# Editing an antibody Fv against a Rap1a immunity protein

Target, a Rap1a immunity protein domain-containing protein from Hyphomicrobiales: MYEIRRISIAAILLAAGLSQPAFSQANVMGVGNLTCKQLIDMGDNEFRTASIISWVGGFASALNMVSMSSGRPVRDLAGIEPEFITKPIVAYCTKYPEKAVFPAIEAFIVRLPEKEFKLPMKP

Starting Fv, with heavy (HC) and light (LC) chains each numbered sequentially: VH: EVKLEESGAELVRPGASVTLSCAASGYTFTSYYIHWVKQPPVGGLEWIGTLNPRTGSTAYNQNFKGRATLTADKSSSTAYMELRSLTSEDSAVYYCTREGFDTDDDGSVYYIDYWGQGTSVTVSS VL: DIQMTQSPSSLSASLGGKVTITCQSSQDIIGYIGWYQHKPGKGPRLLIHYASDLAPDIPSRFSGSGSGRDYSFSISNLEPEDTATYYCLQMLKPPYTFGAGTKLELK

Predicted starting complex, target first:
């Protein structure tokens, strides 16, 4: 004689901890999808510099917007000089042209301290 | 000349709190992150946390979260670390450090470039 | 967390010789490693940053190399002042972690 217990717990698909997410062209666009050789081959010019700053700044800002919506800490983006972003990424890619650019972008972001969350004032 | 002058040695009782200071000179205090590092009498170095002195933002080693508080006074160019609920395991030399960068070098990455002389904290009953 | 396994824990060497110290990280740290000299009663001194780049005013007899998880630090033409403890530090991501240190003594 069985007592059949009503199943009250649905199977939850948990995303496996991202040990090394695979970044493909379908999942990431722009500078974050390049190889280091591709980035270096753009040449040392204002276009490459602006492309790195815009992509990294936009990505970091988007992560903060997600964190705010989830009640999580934000990373401190205030007052960062452009060369603190561009020089480490270019140095990494010069040393390791066969590697992807994204790990150096990630390194910049994860070192940023957490900031007390304040909603921006609207005009 | 970049200089980080730390406060003098501290002798404290278990359960007490201590606040260490680090007076910076020779550079723009608000432009560089400050780290604090612990050196116990036996064993290696342990990172405690990071402070952005311009914004007050922080990151902490989980081993010190809830017990350590990092702050700065911009007007005196001085960083502070408060450690609470001290035990004998907190007896150590504590360093303040500066995170530097080299904008003119192909190897420009984030690194600790200057260290204070260290502050000895002794926790005894 | 990234673990830094530094070896050896101690060594003795002769003046004018060469020593090599290694650090292995538990994951790829993409060259985000520094090497520090520490003498008693003083704060540590930066020797090498970004795996291989000499800090300002550091003699070229100090050198660093490596990539991925495997990094080396060498001192050539050893001098008496090189007696110290040496540490590696990864600064890829928090918590930033040190190797256990290598105590170098000269004979």
């Amino acid at each position: 004689m069985y007592e059949i217990r009503r199943i009250s717990i649905a199977a939850i698909l948990l995303a496996a901890g991202l040990s090394q997410p695979a970044f493909s062209q379908a999942n990431v666009m722009g500078v974050g999808n390049l190889t280091c050789k591709q980035l270096i081959d753009m040449g040392d010019n204002e276009f490459r510099t602006a492309s790195i700053i815009s992509w990294v700044g936009g990505f970091a800002s988007a992560l903060n917007m997600v964190s705010m919506s989830s009640g999580r800490p934000v990373r401190d983006l205030a007052g960062i000089e452009p060369e603190f972003i561009t020089k480490p990424i270019v140095a990494y890619c010069t040393k390791y042209p066969e590697k992807a650019v994204f790990p150096a972008i990630e390194a910049f972001i994860v070192r940023l301290p957490e900031k007390e969350f304040k909603l921006p004032m609207k005009p | 000349e970049v200089k980080l002058e730390e406060s003098g040695a501290e002798l404290v009782r278990p359960g007490a709190s201590v606040t260490l200071s680090c007076a910076a000179s020779g550079y723009t205090f608000t432009s560089y992150y400050i780290h604090w590092v612990k050196q116990p009498p036996v064993g290696g170095l342990e990172w405690i946390g990071t402070l952005n002195p311009r914004t007050g933002s922080t990151a902490y080693n989980q081993n010190f979260k809830g017990r350590a508080t990092l702050t700065a006074d911009k007007s005196s160019s001085t960083a502070y670390m408060e450690l609470r609920s001290l035990t004998s395991e907190d007896s150590a030399v504590y360093y303040c450090t500066r995170e530097g960068f080299d904008t003119d070098d192909d190897g420009s990455v984030y690194y600790i470039d200057y260290w204070g002389q260290g502050t000895s904290v002794t926790v005894s009953s | 967390d990234i673990q830094m396994t530094q070896s050896p824990s101690s060594l003795s060497a002769s003046l004018g010789g060469k020593v090599t110290i290694t650090c292995q990280s538990s994951q790829d740290i993409i060259g985000y490693i520094g090497w520090y000299q520490h003498k008693p009663g003083k704060g540590p001194r930066l020797l090498i940053h970004y795996a291989s780049d000499l800090a300002p005013d550091i003699p070229s007899r100090f050198s660093g190399s490596g990539s991925g998880r495997d990094y080396s630090f060498s001192i050539s033409n050893l001098e008496p002042e090189d007696t110290a403890t040496y540490y590696c530090l990864q600064m890829l991501k928090p918590p930033y972690t040190f190797g256990a240190g290598t105590k170098l003594e000269l004979k």

All structures and outcomes here came from computational prediction, not from an assay.

## Trial 1

The edits were LC Q27->E/LC S52->D. LC Q27 in CDR-L1 had no stable target contact, while LC S52 in CDR-L2 hydrogen-bonded to target K95.

With these included, the binder was predicted to outbind the starting design, and it became the current lead. LC E27 remained unengaged, but LC D52 formed a salt bridge with target K95, and LC D28 gained one with target K99. Negative charge probably suited this lysine-bearing patch.

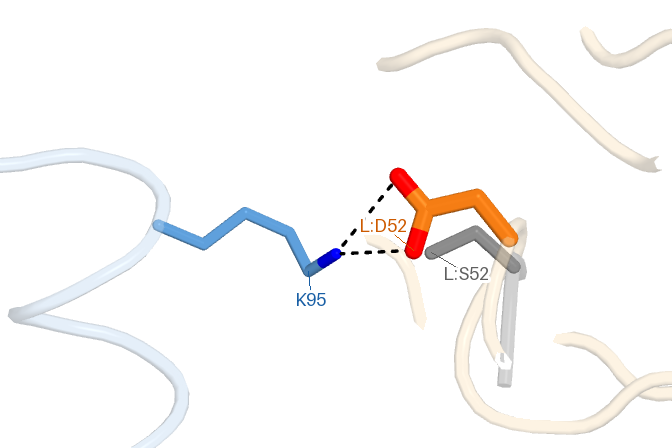
LC S52->D beside target K95, with the old side chain gray, the new one orange and target residues blue. Each close-up shows one of several predicted models, with close polar atoms joined by dashes; the text counts only contacts that most of the models share.

## Trial 2

Next came HC E99->P/LC Y50->K. HC E99 in CDR-H3 formed a salt bridge with target R111. LC Y50 in CDR-L2 lay against target A91 and K95 and hydrogen-bonded to the backbone of target Y92.

The pair seemed to hurt predicted binding badly and was dropped. No reliable complex emerged. Proline removes the charge and constrains the backbone, while lysine would bring positive charge near target K95; either could have been responsible.

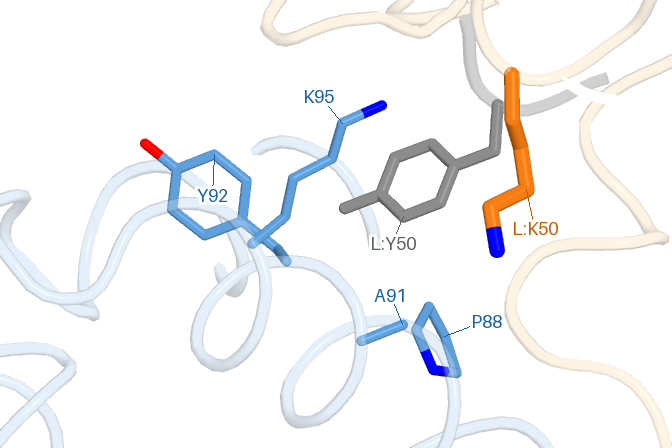
LC Y50->K with target P88, A91, Y92 and K95.

## Trial 3

This trial made HC S57->Y/LC Y96->N. HC S57 in CDR-H2 hydrogen-bonded to target D76 and touched P113. LC Y96 in CDR-L3 rested against target R111 and hydrogen-bonded to it.

Checked in silico, the variant looked like a downgrade and was discarded. HC Y57 kept only the target P113 contact, and LC N96 merely grazed target R111. LC D53 gained a salt bridge with target K95, but the one from LC D28 to target K99 disappeared. The lost hydrogen bonds plausibly outweighed the gains.

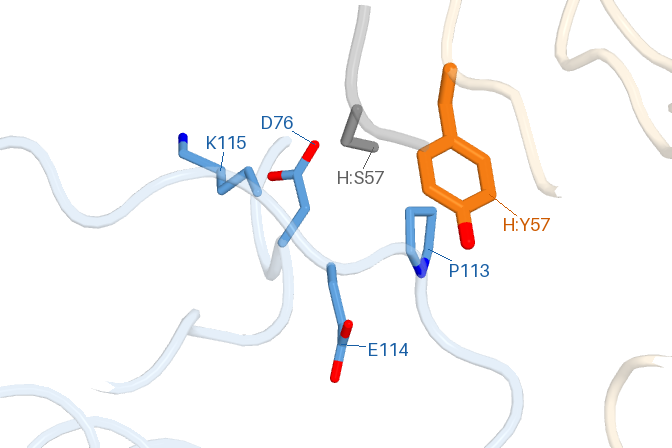
HC S57->Y with target D76, P113, E114 and K115.

## Trial 4

LC D28->F/LC Y96->F replaced the CDR-L1 partner of target K99 and the tyrosine bonded to target R111.

Carrying both, the binder was expected to fall far short of the current lead, which stayed. LC F28 found no lasting contact, and LC F96 only brushed target R111. Phenylalanine offers neither a carboxylate nor a hydroxyl, so the lost polar bonds were the likely cost.

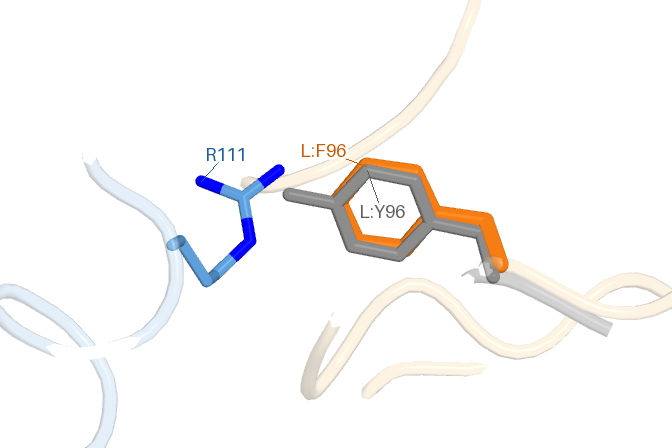
LC Y96->F beside target R111.

## Trial 5

The edits were HC T50->A/LC I30->V. HC T50 in CDR-H2 lightly touched target P113, and LC I30 in CDR-L1 sat against target Y92.

These edits appeared to weaken modelled binding sharply and were not kept. HC A50 made no stable contact, while LC V30 still met target Y92. Elsewhere, LC Y50 lost its contact with target A91 and its backbone bond to target Y92, and framework LC S67 left target Y96. The smaller side chains may have loosened the surrounding fit.

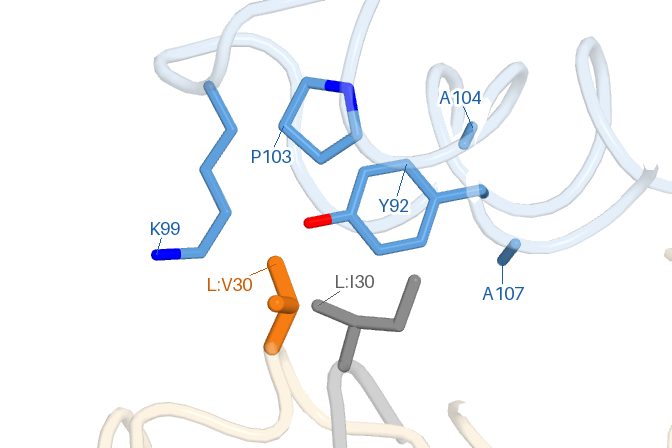
LC I30->V with target Y92, K99, P103, A104 and A107.

## Trial 6

This trial combined HC D104->S/LC K93->E. HC D104 in CDR-H3 had no persistent contact, and LC K93 in CDR-L3 grazed target V110.

The computed result was an upgrade, making this the current lead. Neither edited position changed its contacts. LC I30 reached target A104, and LC Y32 settled against target P88 and bonded to its backbone. However, HC E99 lost its salt bridge, and LC Y50 lost its hold on target Y92 and K95. Glutamate may have suited the vicinity of target R111 better than lysine, but the contacts gave no clear explanation.

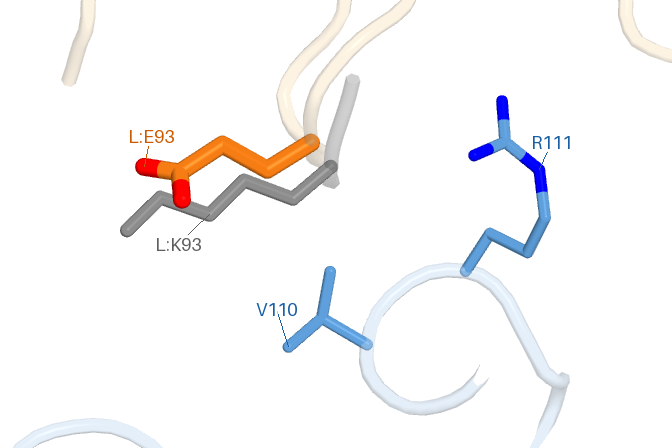
LC K93->E with target V110 and R111.

## Trial 7

Next were HC T58->S/LC G31->R. HC T58 in CDR-H2 made a backbone-to-backbone hydrogen bond with target E114, and LC G31 in CDR-L1 just reached target Y96.

With these, the binder was predicted to trail the current lead by a wide margin, and both were dropped. Its placement became uncertain. Serine can make the same backbone bond, so suspicion fell on the bulky, positive arginine near the target's lysines, though it was not tested alone.

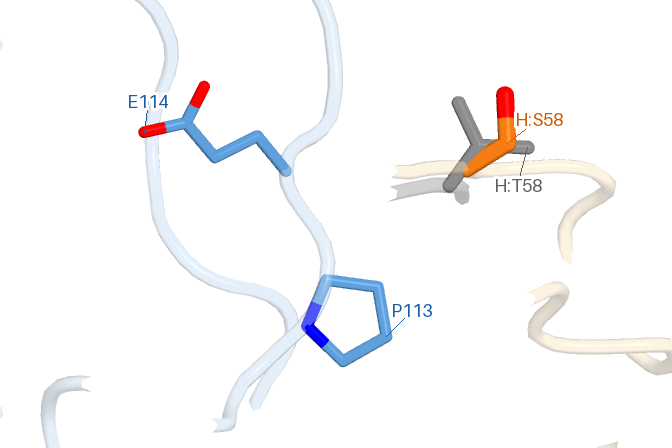
HC T58->S with target P113 and E114, the variant laid onto the earlier design's pose.

## Trial 8

HC T58->E/LC Y96->A changed the backbone partner of target E114 and the tyrosine hydrogen-bonded to target R111.

The combination seemed very harmful to predicted binding and was set aside. HC E58 preserved the backbone bond and HC E99 regained its salt bridge, but LC A96 no longer engaged the target. Losing the tyrosine was a plausible cause, as was placing an acid near target E114.

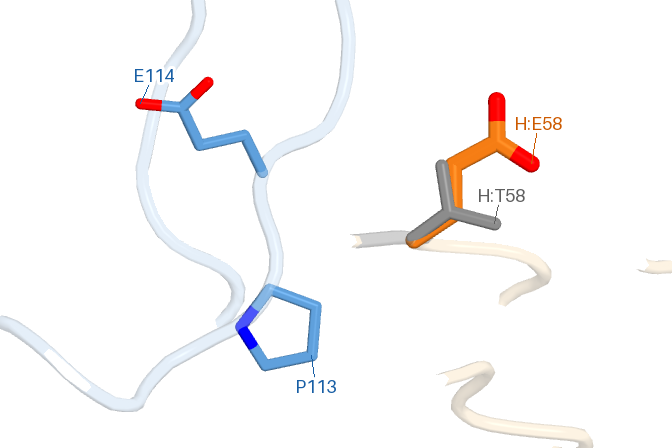
HC T58->E with target P113 and E114.

## Trial 9

The edits were LC D52->L/LC L92->I. LC D52 lay against target K95 in a salt bridge, and LC L92 in CDR-L3 skimmed target A107, V110 and R111.

In silico, this looked like a major downgrade, so the current lead stood. No dependable binding arrangement was found. Leucine cannot pair with a lysine's charge, which offered one explanation; isoleucine's branching near the backbone might also have disturbed CDR-L3.

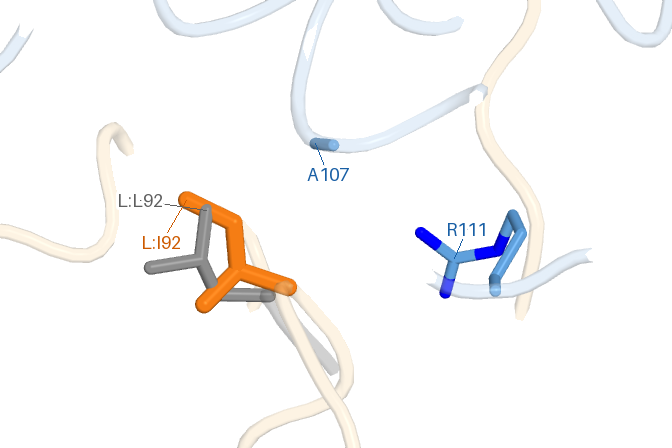
LC L92->I with target A107 and R111, the variant laid onto the earlier design's pose.

## Trial 10

This trial paired LC Y50->K/LC Y96->A. At this stage LC Y50 rested on target P88 and A91, and LC Y96 hydrogen-bonded to target R111.

With both included, the binder was expected to greatly underperform the current lead and was discarded. As in the earlier trial with LC K50, the complex could not be modelled with confidence. Lysine probably replaced the ring poorly against this helix, and alanine could not supply the bond to the arginine.

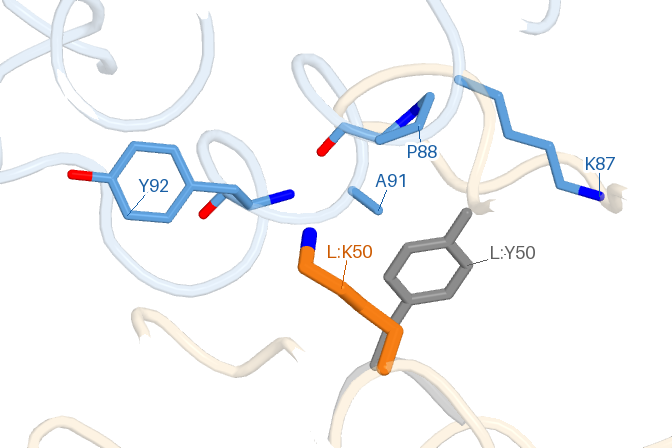
LC Y50->K with target K87, P88, A91 and Y92, the variant laid onto the earlier design's pose.

## Trial 11

HC V109->G/HC Y110->F altered neighbors in CDR-H3. HC V109 touched target F84, K87 and P88, while HC Y110 nestled among target F84, P88 and R111.

The pair seemed to hurt computed binding and was not retained. HC F110 kept those contacts and added target F108, and the HC E99 salt bridge returned. HC G109, however, scarcely reached target P88, and HC Y33 left target F84. Losing valine's nonpolar bulk was a likely cost, although the missing tyrosine hydroxyl could also have mattered.

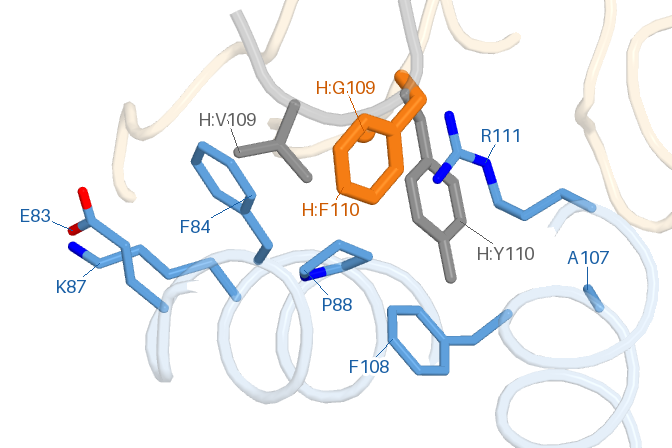
HC V109->G/HC Y110->F with target E83, F84, K87, P88, A107, F108 and R111.

## Trial 12

The edits were HC Y32->S/LC A51->T, in CDR-H1 and CDR-L2. Neither original residue had a stable target contact.

Checked computationally, the variant looked like an upgrade and became the current lead. HC S32 stayed unengaged, and LC T51 brushed target Y96. HC E99 regained its salt bridge with target R111, and HC F101 met target K87 and P88, while contacts from HC V109, LC I30 and LC Y32 thinned. The benefit was probably indirect, perhaps through a reseating of CDR-H3.

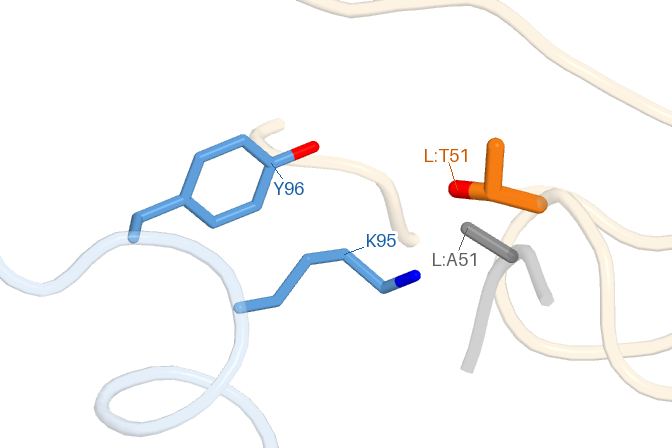
LC A51->T with target K95 and Y96.

## Trial 13

Next came HC S57->N/HC Y110->I. HC S57 hydrogen-bonded to target D76 and touched P113 and K115. HC Y110 fitted among target F84, P88, F108 and R111, bonding to the F84 backbone.

So edited, the binder was predicted to lag far behind the current lead, which was kept. No trustworthy complex resulted. Asparagine may have been too large for the serine's niche, and isoleucine lacked both tyrosine's ring and its hydroxyl.

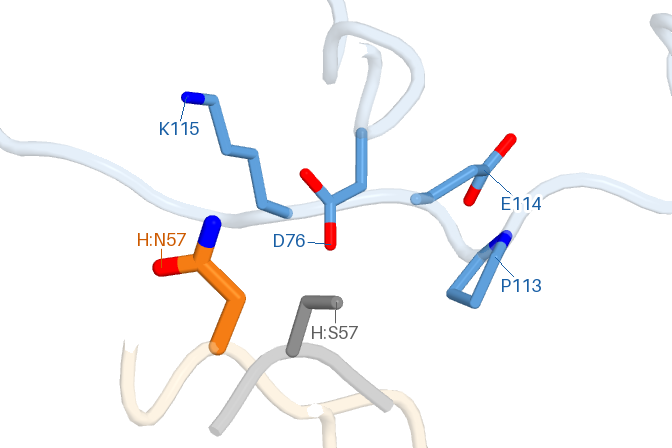
HC S57->N with target D76, P113, E114 and K115.

## Trial 14

This trial made HC S108->I/LC I30->R. HC S108 in CDR-H3 skirted target K87, P88 and A91, while LC I30 lay against target Y92 and P103.

These edits seemed to damage modelled binding severely and were dropped. The Fv adopted a different pose, with HC I108 against target P88, I89 and A104, and LC R30 disengaged. Arginine probably suited isoleucine's nonpolar site poorly, and the new CDR-H3 bulk may have encouraged the shift.

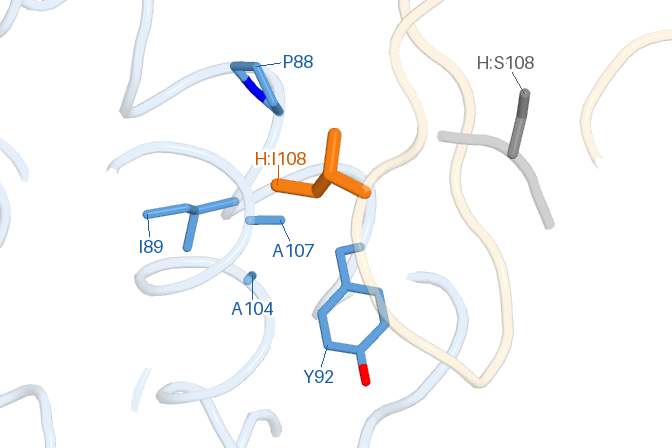
HC S108->I with target P88, I89, Y92, A104 and A107, the old binder laid onto the new pose.

## Trial 15

HC S57->H/HC Y110->Q again changed the serine bonded to target D76 and the tyrosine lodged among target F84, P88, F108 and R111.

The in silico check showed a steep downgrade, leaving the current lead in place. The Fv could not be placed reliably. Histidine, like the other larger replacements, may have crowded the serine's site, and glutamine offered no aromatic surface.

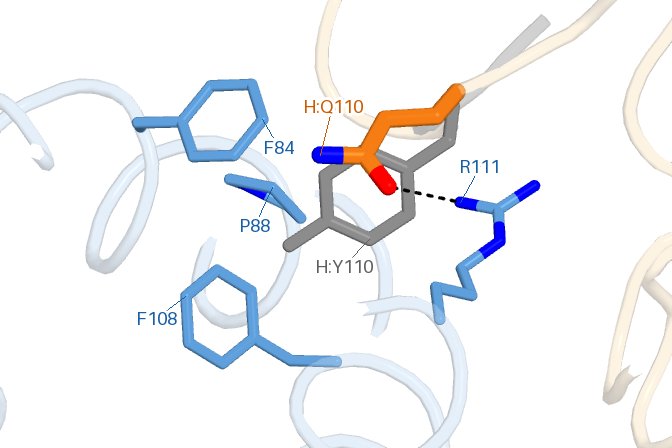
HC Y110->Q with target F84, P88, F108 and R111.

## What the target wants from a binder

The best design came from trial 12 and carried HC Y32->S/HC D104->S/LC Q27->E/LC A51->T/LC S52->D/LC K93->E. It was predicted to bind far better than the start, with a confidently modelled interface.

Final sequence: VH: EVKLEESGAELVRPGASVTLSCAASGYTFTSSYIHWVKQPPVGGLEWIGTLNPRTGSTAYNQNFKGRATLTADKSSSTAYMELRSLTSEDSAVYYCTREGFDTSDDGSVYYIDYWGQGTSVTVSS VL: DIQMTQSPSSLSASLGGKVTITCQSSEDIIGYIGWYQHKPGKGPRLLIHYTDDLAPDIPSRFSGSGSGRDYSFSISNLEPEDTATYYCLQMLEPPYTFGAGTKLELK

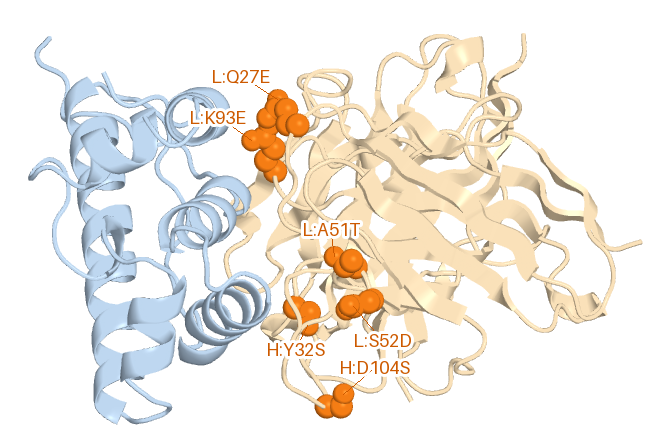
The whole final complex, with the target pale blue, the binder pale orange and side chains differing from the start as orange spheres.

Because edits came in pairs, individual preferences remain inferences. The predictions favored acids facing the target's basic residues: LC D52 at K95, LC D28 at K99 and, less consistently, HC E99 at R111. They favored aromatic and nonpolar side chains along the target's helices, with HC Y33, F101, V109 and Y110 around target F84 and P88, and LC I30 and Y50 against target Y92. At the target's loops, HC N52, T55 and a small HC S57 supplied hydrogen bonds to target D76, while the HC T58 backbone held target E114. Tyrosine also seemed worth keeping at LC 96, since every variant replacing it fared worse.

The predictions argued against positive charge at LC 30, 31 or 50, larger residues at HC 57, nonaromatic residues at HC 110, and trimming HC V109 or LC I30. Each gain came from a pair that left the main anchoring side chains in place while changing residues at the edge of the interface.